The surface that this nanobody covered consisted almost entirely of loops, with a small contribution from one strand, in a cysteine-rich stretch of the arthropod protocadherin-like wing polarity protein stan. All structures and changes in binding described here came from computation, and none from experiment.

Target sequence: MLSSAWSPLESEYCEVVLDQPCPTNWWGYPVCGPCHCNVDKGYDGDCNKTTGECRCEENHYQPADSDSCYDCDCYLVGSYGGACDPITGQCHCRPGVIGRRCDQCANAFAQVTIMGCESE

Starting nanobody: EVQLVESGGGLVQPGGSLRLSCAASGRTSSLELVGWFRQAPGQEREFVALILLKDGRSDYSDSAKGRFTISRDNAKNTVYLQMNSLKPEDTGVYFCAALEYDSSDFDYWGQGTQVTVSS

Predicted starting complex, target first:
């Protein structure tokens, strides 16, 4: 930084800024400000580098009208992994399995198994 | 690719405890879930417990809930099954199995370890 509002740093400053995008937990290149994402509410601390929107931790979702991220809480037997829809929290159910957590069968006499819904 | 080796099985009296280990080697970073399954002679293989490797969240079968605990030590690439209050009905060969990210099935299985609960 040299002496005035117009400095020789324009080319040098632009080169530094172009070579160094905003670090983790900062956004808004070229100014770069902190994300301000509250990890106590289930955010992972980082945010979209362009918009500053916070993102949930892995296997969490955020309903459109909430300021918090919630655990997908997928029933692992009935689900394909631990991820869910980022807004509704709908886990990815195995065939025949239903429910947000993939923990139910449409047939009340069936049970969720690793093979899907199975009657007794 | 991925190899799973179980250990810790054995003969134990009813009410006793055992801790099973499942050591993973190879491309273990591709794994999302590890589970324990068991099979008694003449019966189908049955789910016991599952764990998400990244965050440790786990789920259990009804027969295991409250008695068994699945855990992981990611530094050792090892998953454990602590089995307490063992019953004769828990007798069988226990297998660990692993599921990769973006897979729908458990593609990797260990050879199994025998657990026998008998007085």

Residues are numbered sequentially along each chain, not by an antibody scheme. Each variant was built on the baseline, the best design up to that point.

The first variant changed S to D at position 103, in CDR3. The contacts of S103 were unknown, because the starting design had no reliable placement on the target. The variant was predicted to bind better and became the baseline. D103 formed no lasting contact, so any benefit was probably indirect, perhaps through the shape or charge of the loop.

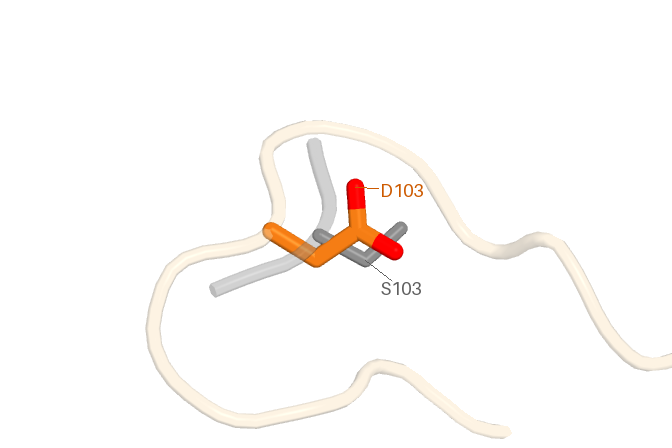
S to D at position 103, with the old side chain gray and the new one orange; target residues, blue in these close-ups, are too distant to be drawn here. Here and below, any dashes link polar atoms that lie close in one sampled model; the text follows the consensus of the predictions, so the two can differ.

In CDR2, the next edit was L to V at position 53, where the leucine had no regular partner on the target. This variant was superior by the score, and the edit was kept. V53 had no such partner either, leaving the gain unexplained by contacts.

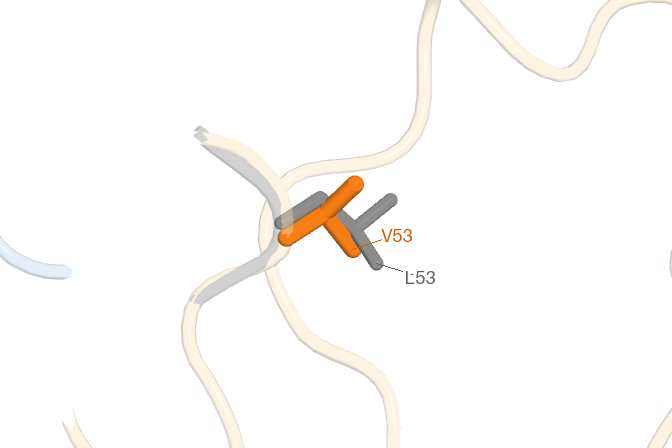
L to V at position 53, with no target residue near enough to draw.

D to P at position 105 replaced a CDR3 aspartate that made no consistent contact. Predicted binding was far worse. P105 rested against target M115 and binder L52 gained a contact with target G81, but binder S104 lost its packing on target Y80 and its backbone hydrogen bond to target R94. Proline restricts the backbone and may have forced an unfavorable loop shape.

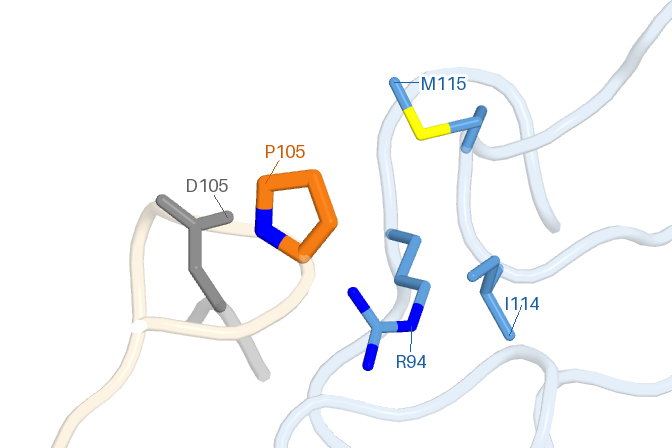
D to P at position 105, with target R94, I114 and M115.

Y to F at position 101 removed the hydroxyl from a CDR3 tyrosine that hydrogen-bonded to target E58. The variant was far inferior by the score and could not be placed on the target with confidence. Phenylalanine cannot donate that bond, which this baseline may have needed.

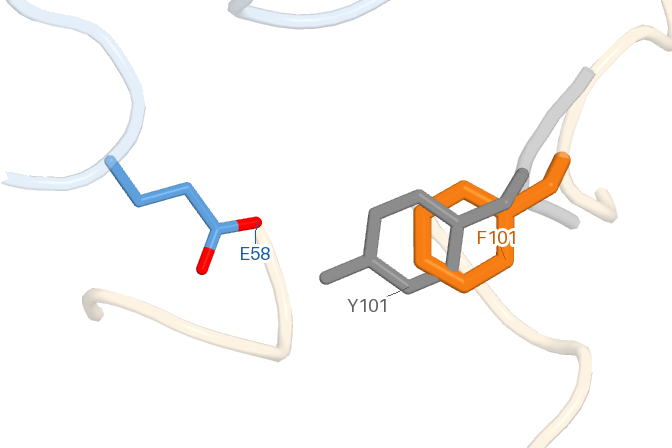
Y to F at position 101, with target E58.

Three CDR3 edits were then combined: L to F at position 99, Y to F at position 101 and F to L at position 106. On the target, L99 had grazed R94, Y101 had bonded to E58, and F106 had lain against I114. The combination was predicted to bind worse. F99 now met I114 and F101 met target Y80 and G81, while L106 had no stable partner.

Binder D55 and R57 gained hydrogen bonds to target N59 and the D73 backbone, respectively. However, binder E32 lost its hold on target G81 and G82, and binder S104 lost its bond to R94. The rearrangement apparently cost more than it returned, though no single edit could be blamed.

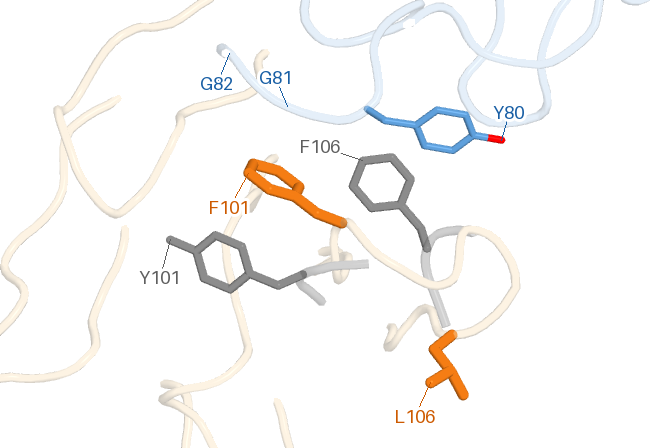
Y to F at position 101 and F to L at position 106, with the old binder laid onto the new pose beside target Y80, G81 and G82.

Another CDR3 variant carried D to L at position 102, where the aspartate had no persistent contact with the target. It was predicted to bind far worse, and no dependable pose emerged. Contacts did not explain this, although the carboxylate might have helped to organize the loop.

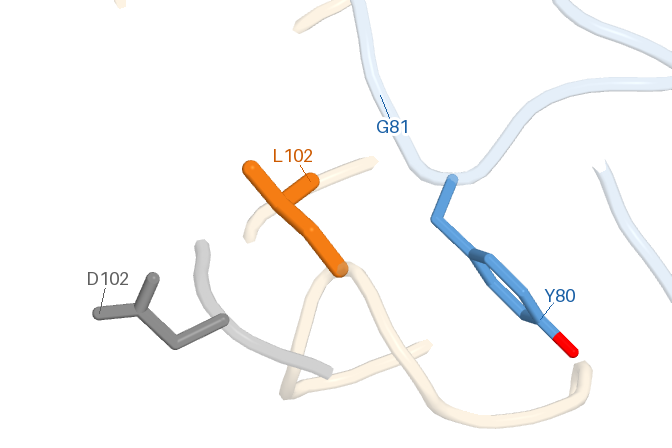
D to L at position 102, with target Y80 and G81.

The next variant joined K to H at position 54 and R to N at position 57, both in CDR2, with S to F at position 104. K54 had formed a salt bridge with target E58. R57 had formed one with target D73 and bonded to the C74 backbone, despite lying near the like charge of target R101. S104 had touched target Y80 and R94.

By the score this variant was far inferior, and its placement was uncertain. Neither histidine nor asparagine is both long and reliably positive, so losing the two salt bridges was a plausible cause. The bulk added at position 104 could also have contributed.

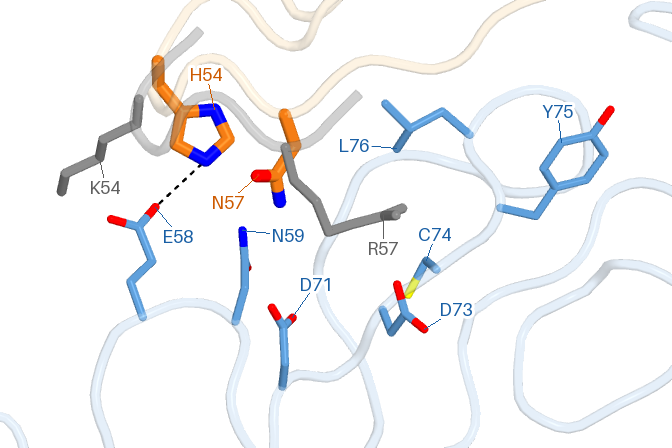
R to N at position 57 and K to H at position 54, with target residues including E58, D73 and C74.

L to E at position 50 altered a CDR2 leucine that sat against target L76 and V77. The prediction was for far worse binding, with no convincing pose. A carboxylate is costly to bury against two hydrocarbon side chains, which probably accounted for the decline.

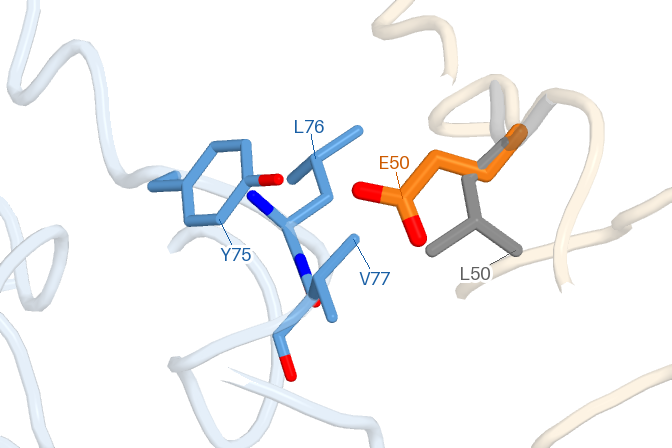
L to E at position 50, laid onto the earlier pose beside target Y75, L76 and V77.

F to L at position 106 was next tested alone, at the residue that packed against target I114. The variant proved far inferior by the score and lacked a trustworthy pose. Leucine is also hydrophobic, so the reach or flat face of the ring seemed to matter, either for covering I114 or for supporting CDR3.

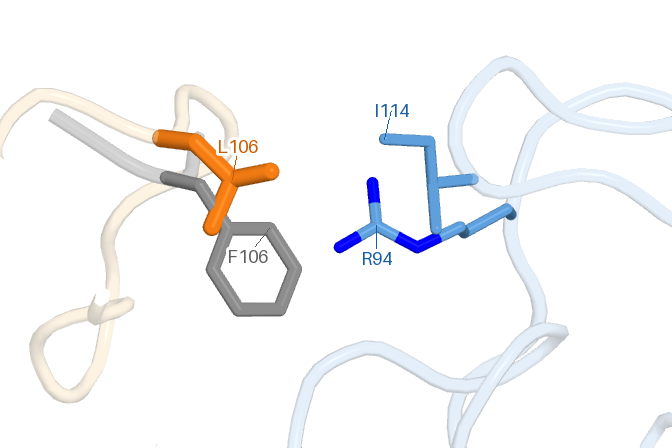
F to L at position 106, laid onto the earlier pose beside target R94 and I114.

Y to N at position 101 exchanged the hydrogen-bond partner of target E58 for a small amide. Binding was predicted to be far worse, and the complex was poorly defined. Asparagine can donate a hydrogen bond, but it was probably too short to reach E58 and offered no ring for packing instead.

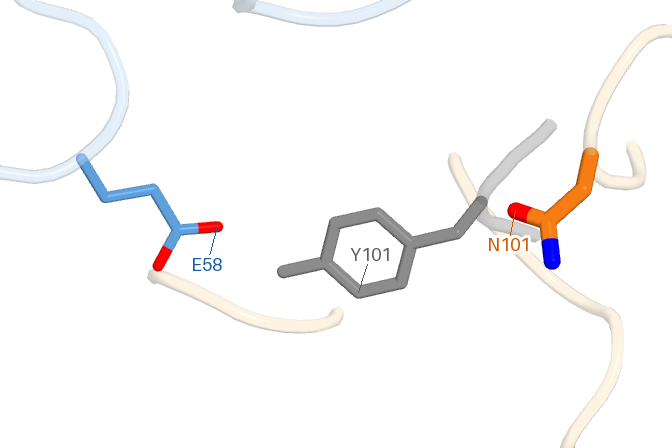
Y to N at position 101, with target E58.

In CDR2, D to S at position 59 replaced an aspartate that nestled against target Y75 and L76 and hydrogen-bonded to the L76 backbone. The result was far inferior by the score, with no secure placement. Serine, shorter and uncharged, was likely a poor substitute for a carboxylate accepting a bond from the main chain.

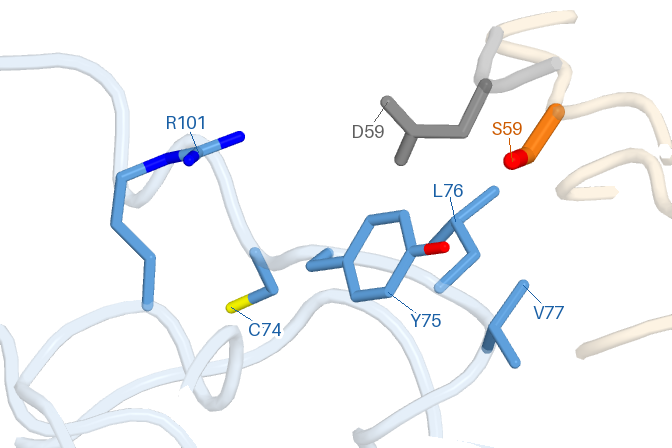
D to S at position 59, with target C74, Y75, L76, V77 and R101.

One variant gathered three CDR2 edits: L to W at position 50, L to I at position 52 and R to M at position 57. On the target, L50 had covered L76 and V77, L52 had covered L76 and G82, and R57 had engaged D73 and the C74 backbone. It was predicted to bind far worse and yielded no reliable pose. Tryptophan may have crowded the patch, isoleucine branches closer to the backbone, and methionine cannot form a salt bridge. These possible costs could not be separated.

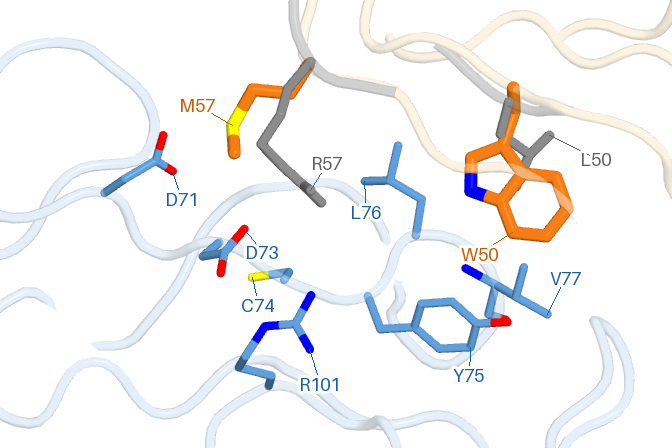
R to M at position 57 and L to W at position 50, laid onto the earlier pose beside target residues including D73, L76 and V77.

V to M at position 34 in CDR1 was combined with S to A at position 58 in CDR2 and D to E at position 107 in CDR3. S58 had brushed target L76, and the other two had no lasting contacts. Superior by the score, this variant became the baseline with all three edits. A58 still only brushed L76, and neither M34 nor E107 gained a partner. The contacts offered no explanation, and no one edit could be credited.

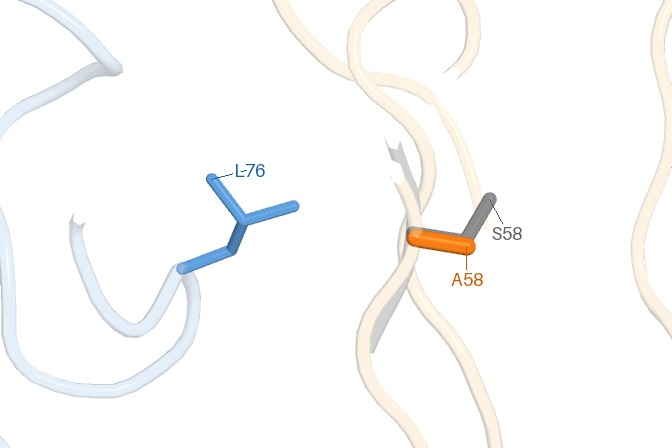
S to A at position 58, with target L76.

A further CDR2 variant carried L to F at position 52, R to S at position 57 and D to G at position 59. All three original residues had pressed on target L76. In addition, L52 had touched target G82, R57 had engaged D73 and C74, and D59 had met Y75 and the L76 backbone. Predicted binding was far worse, and the pose was unresolved. Removing two charged anchors while enlarging their neighbor probably spoiled the fit, consistent with the earlier result for position 59 alone.

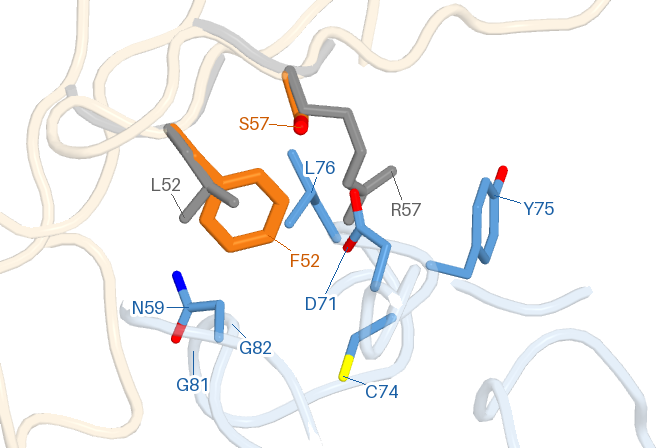
R to S at position 57 and L to F at position 52, laid onto the earlier pose beside target residues including C74, L76 and G82.

Y to F at position 101 was repeated on the updated baseline, in which the tyrosine still bonded to target E58. The variant was inferior by the score. F101 found no consistent contact, suggesting that the hydrogen bond had been given up for nothing in return.

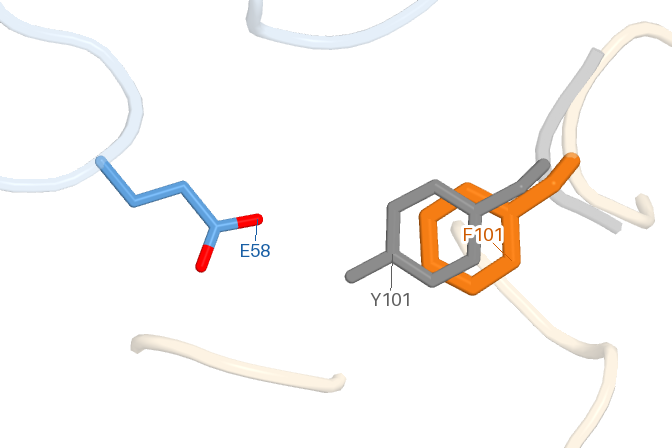
Y to F at position 101 in the updated baseline, with target E58.

D to S at position 55 in CDR2 was then joined with L to F at position 99 and Y to F at position 101. D55 and L99 had only grazed target N59 and R94, respectively, while Y101 had bonded to E58. This variant was predicted to bind better, and all three edits were kept. S55 had no steady partner and F99 still only skimmed R94, but F101 lay against target Y80 and G81. Framework W109 took over target I114 from binder F106, and binder S104 lost its contacts with Y80 and R94.

F101 had packed in this way only in the two variants that also carried F99, so the neighboring ring may have helped to position it. The earlier of those variants was inferior, but it also carried L106, retained D55 and came from an older baseline. The gain therefore belonged to the combination.

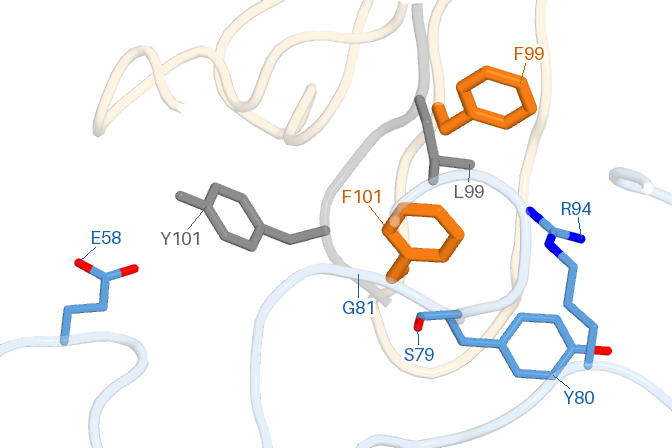
Y to F at position 101 and L to F at position 99, with target E58, S79, Y80, G81 and R94.

This last variant was the best overall, far superior to the start by the score and with a confidently predicted interface. It carried M34, V53, S55, A58, F99, F101, D103 and E107.

Final nanobody: EVQLVESGGGLVQPGGSLRLSCAASGRTSSLELMGWFRQAPGQEREFVALILVKSGRADYSDSAKGRFTISRDNAKNTVYLQMNSLKPEDTGVYFCAAFEFDDSDFEYWGQGTQVTVSS

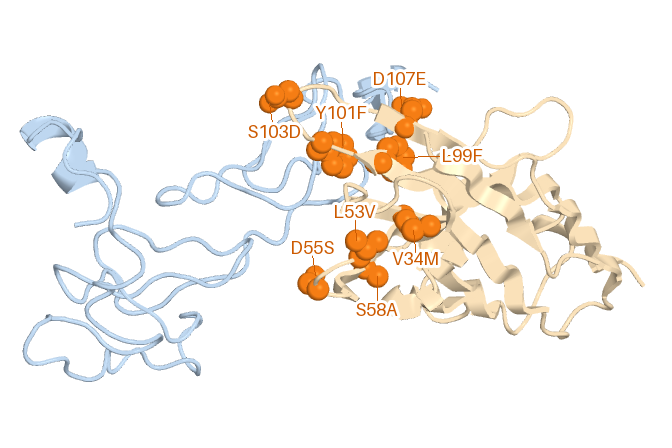
The whole final complex, with the target pale blue, the binder pale orange and side chains that differ from the start as orange spheres.

For this target, the predictions favored a hydrophobic center bordered by specific polar contacts. Target L76 and V77 were covered by binder L33, F47, L50 and L52, with leucine preferred over an acid at position 50. Around them, the long positive side chains of binder K54 and R57 paired with target E58 and D73, although their importance was tested only in combined edits. Binder D59 and E32 hydrogen-bonded to the target backbone at L76 and G82, respectively. Aromatic rings completed the site, with binder F37 and W109 on target I114 and binder F101 on Y80 and G81.

At position 101, the predictions favored a ring with a partner: tyrosine bonded to E58, or phenylalanine packed on the target in the company of S55 and F99. They argued against charge at position 50, shortening D59, stripping the CDR2 charges at positions 54 and 57, leucine at position 102 or 106, and proline at position 105. Several gains and losses arose at residues with no steady contact, so the predictions also favored care with the loop residues behind the interface.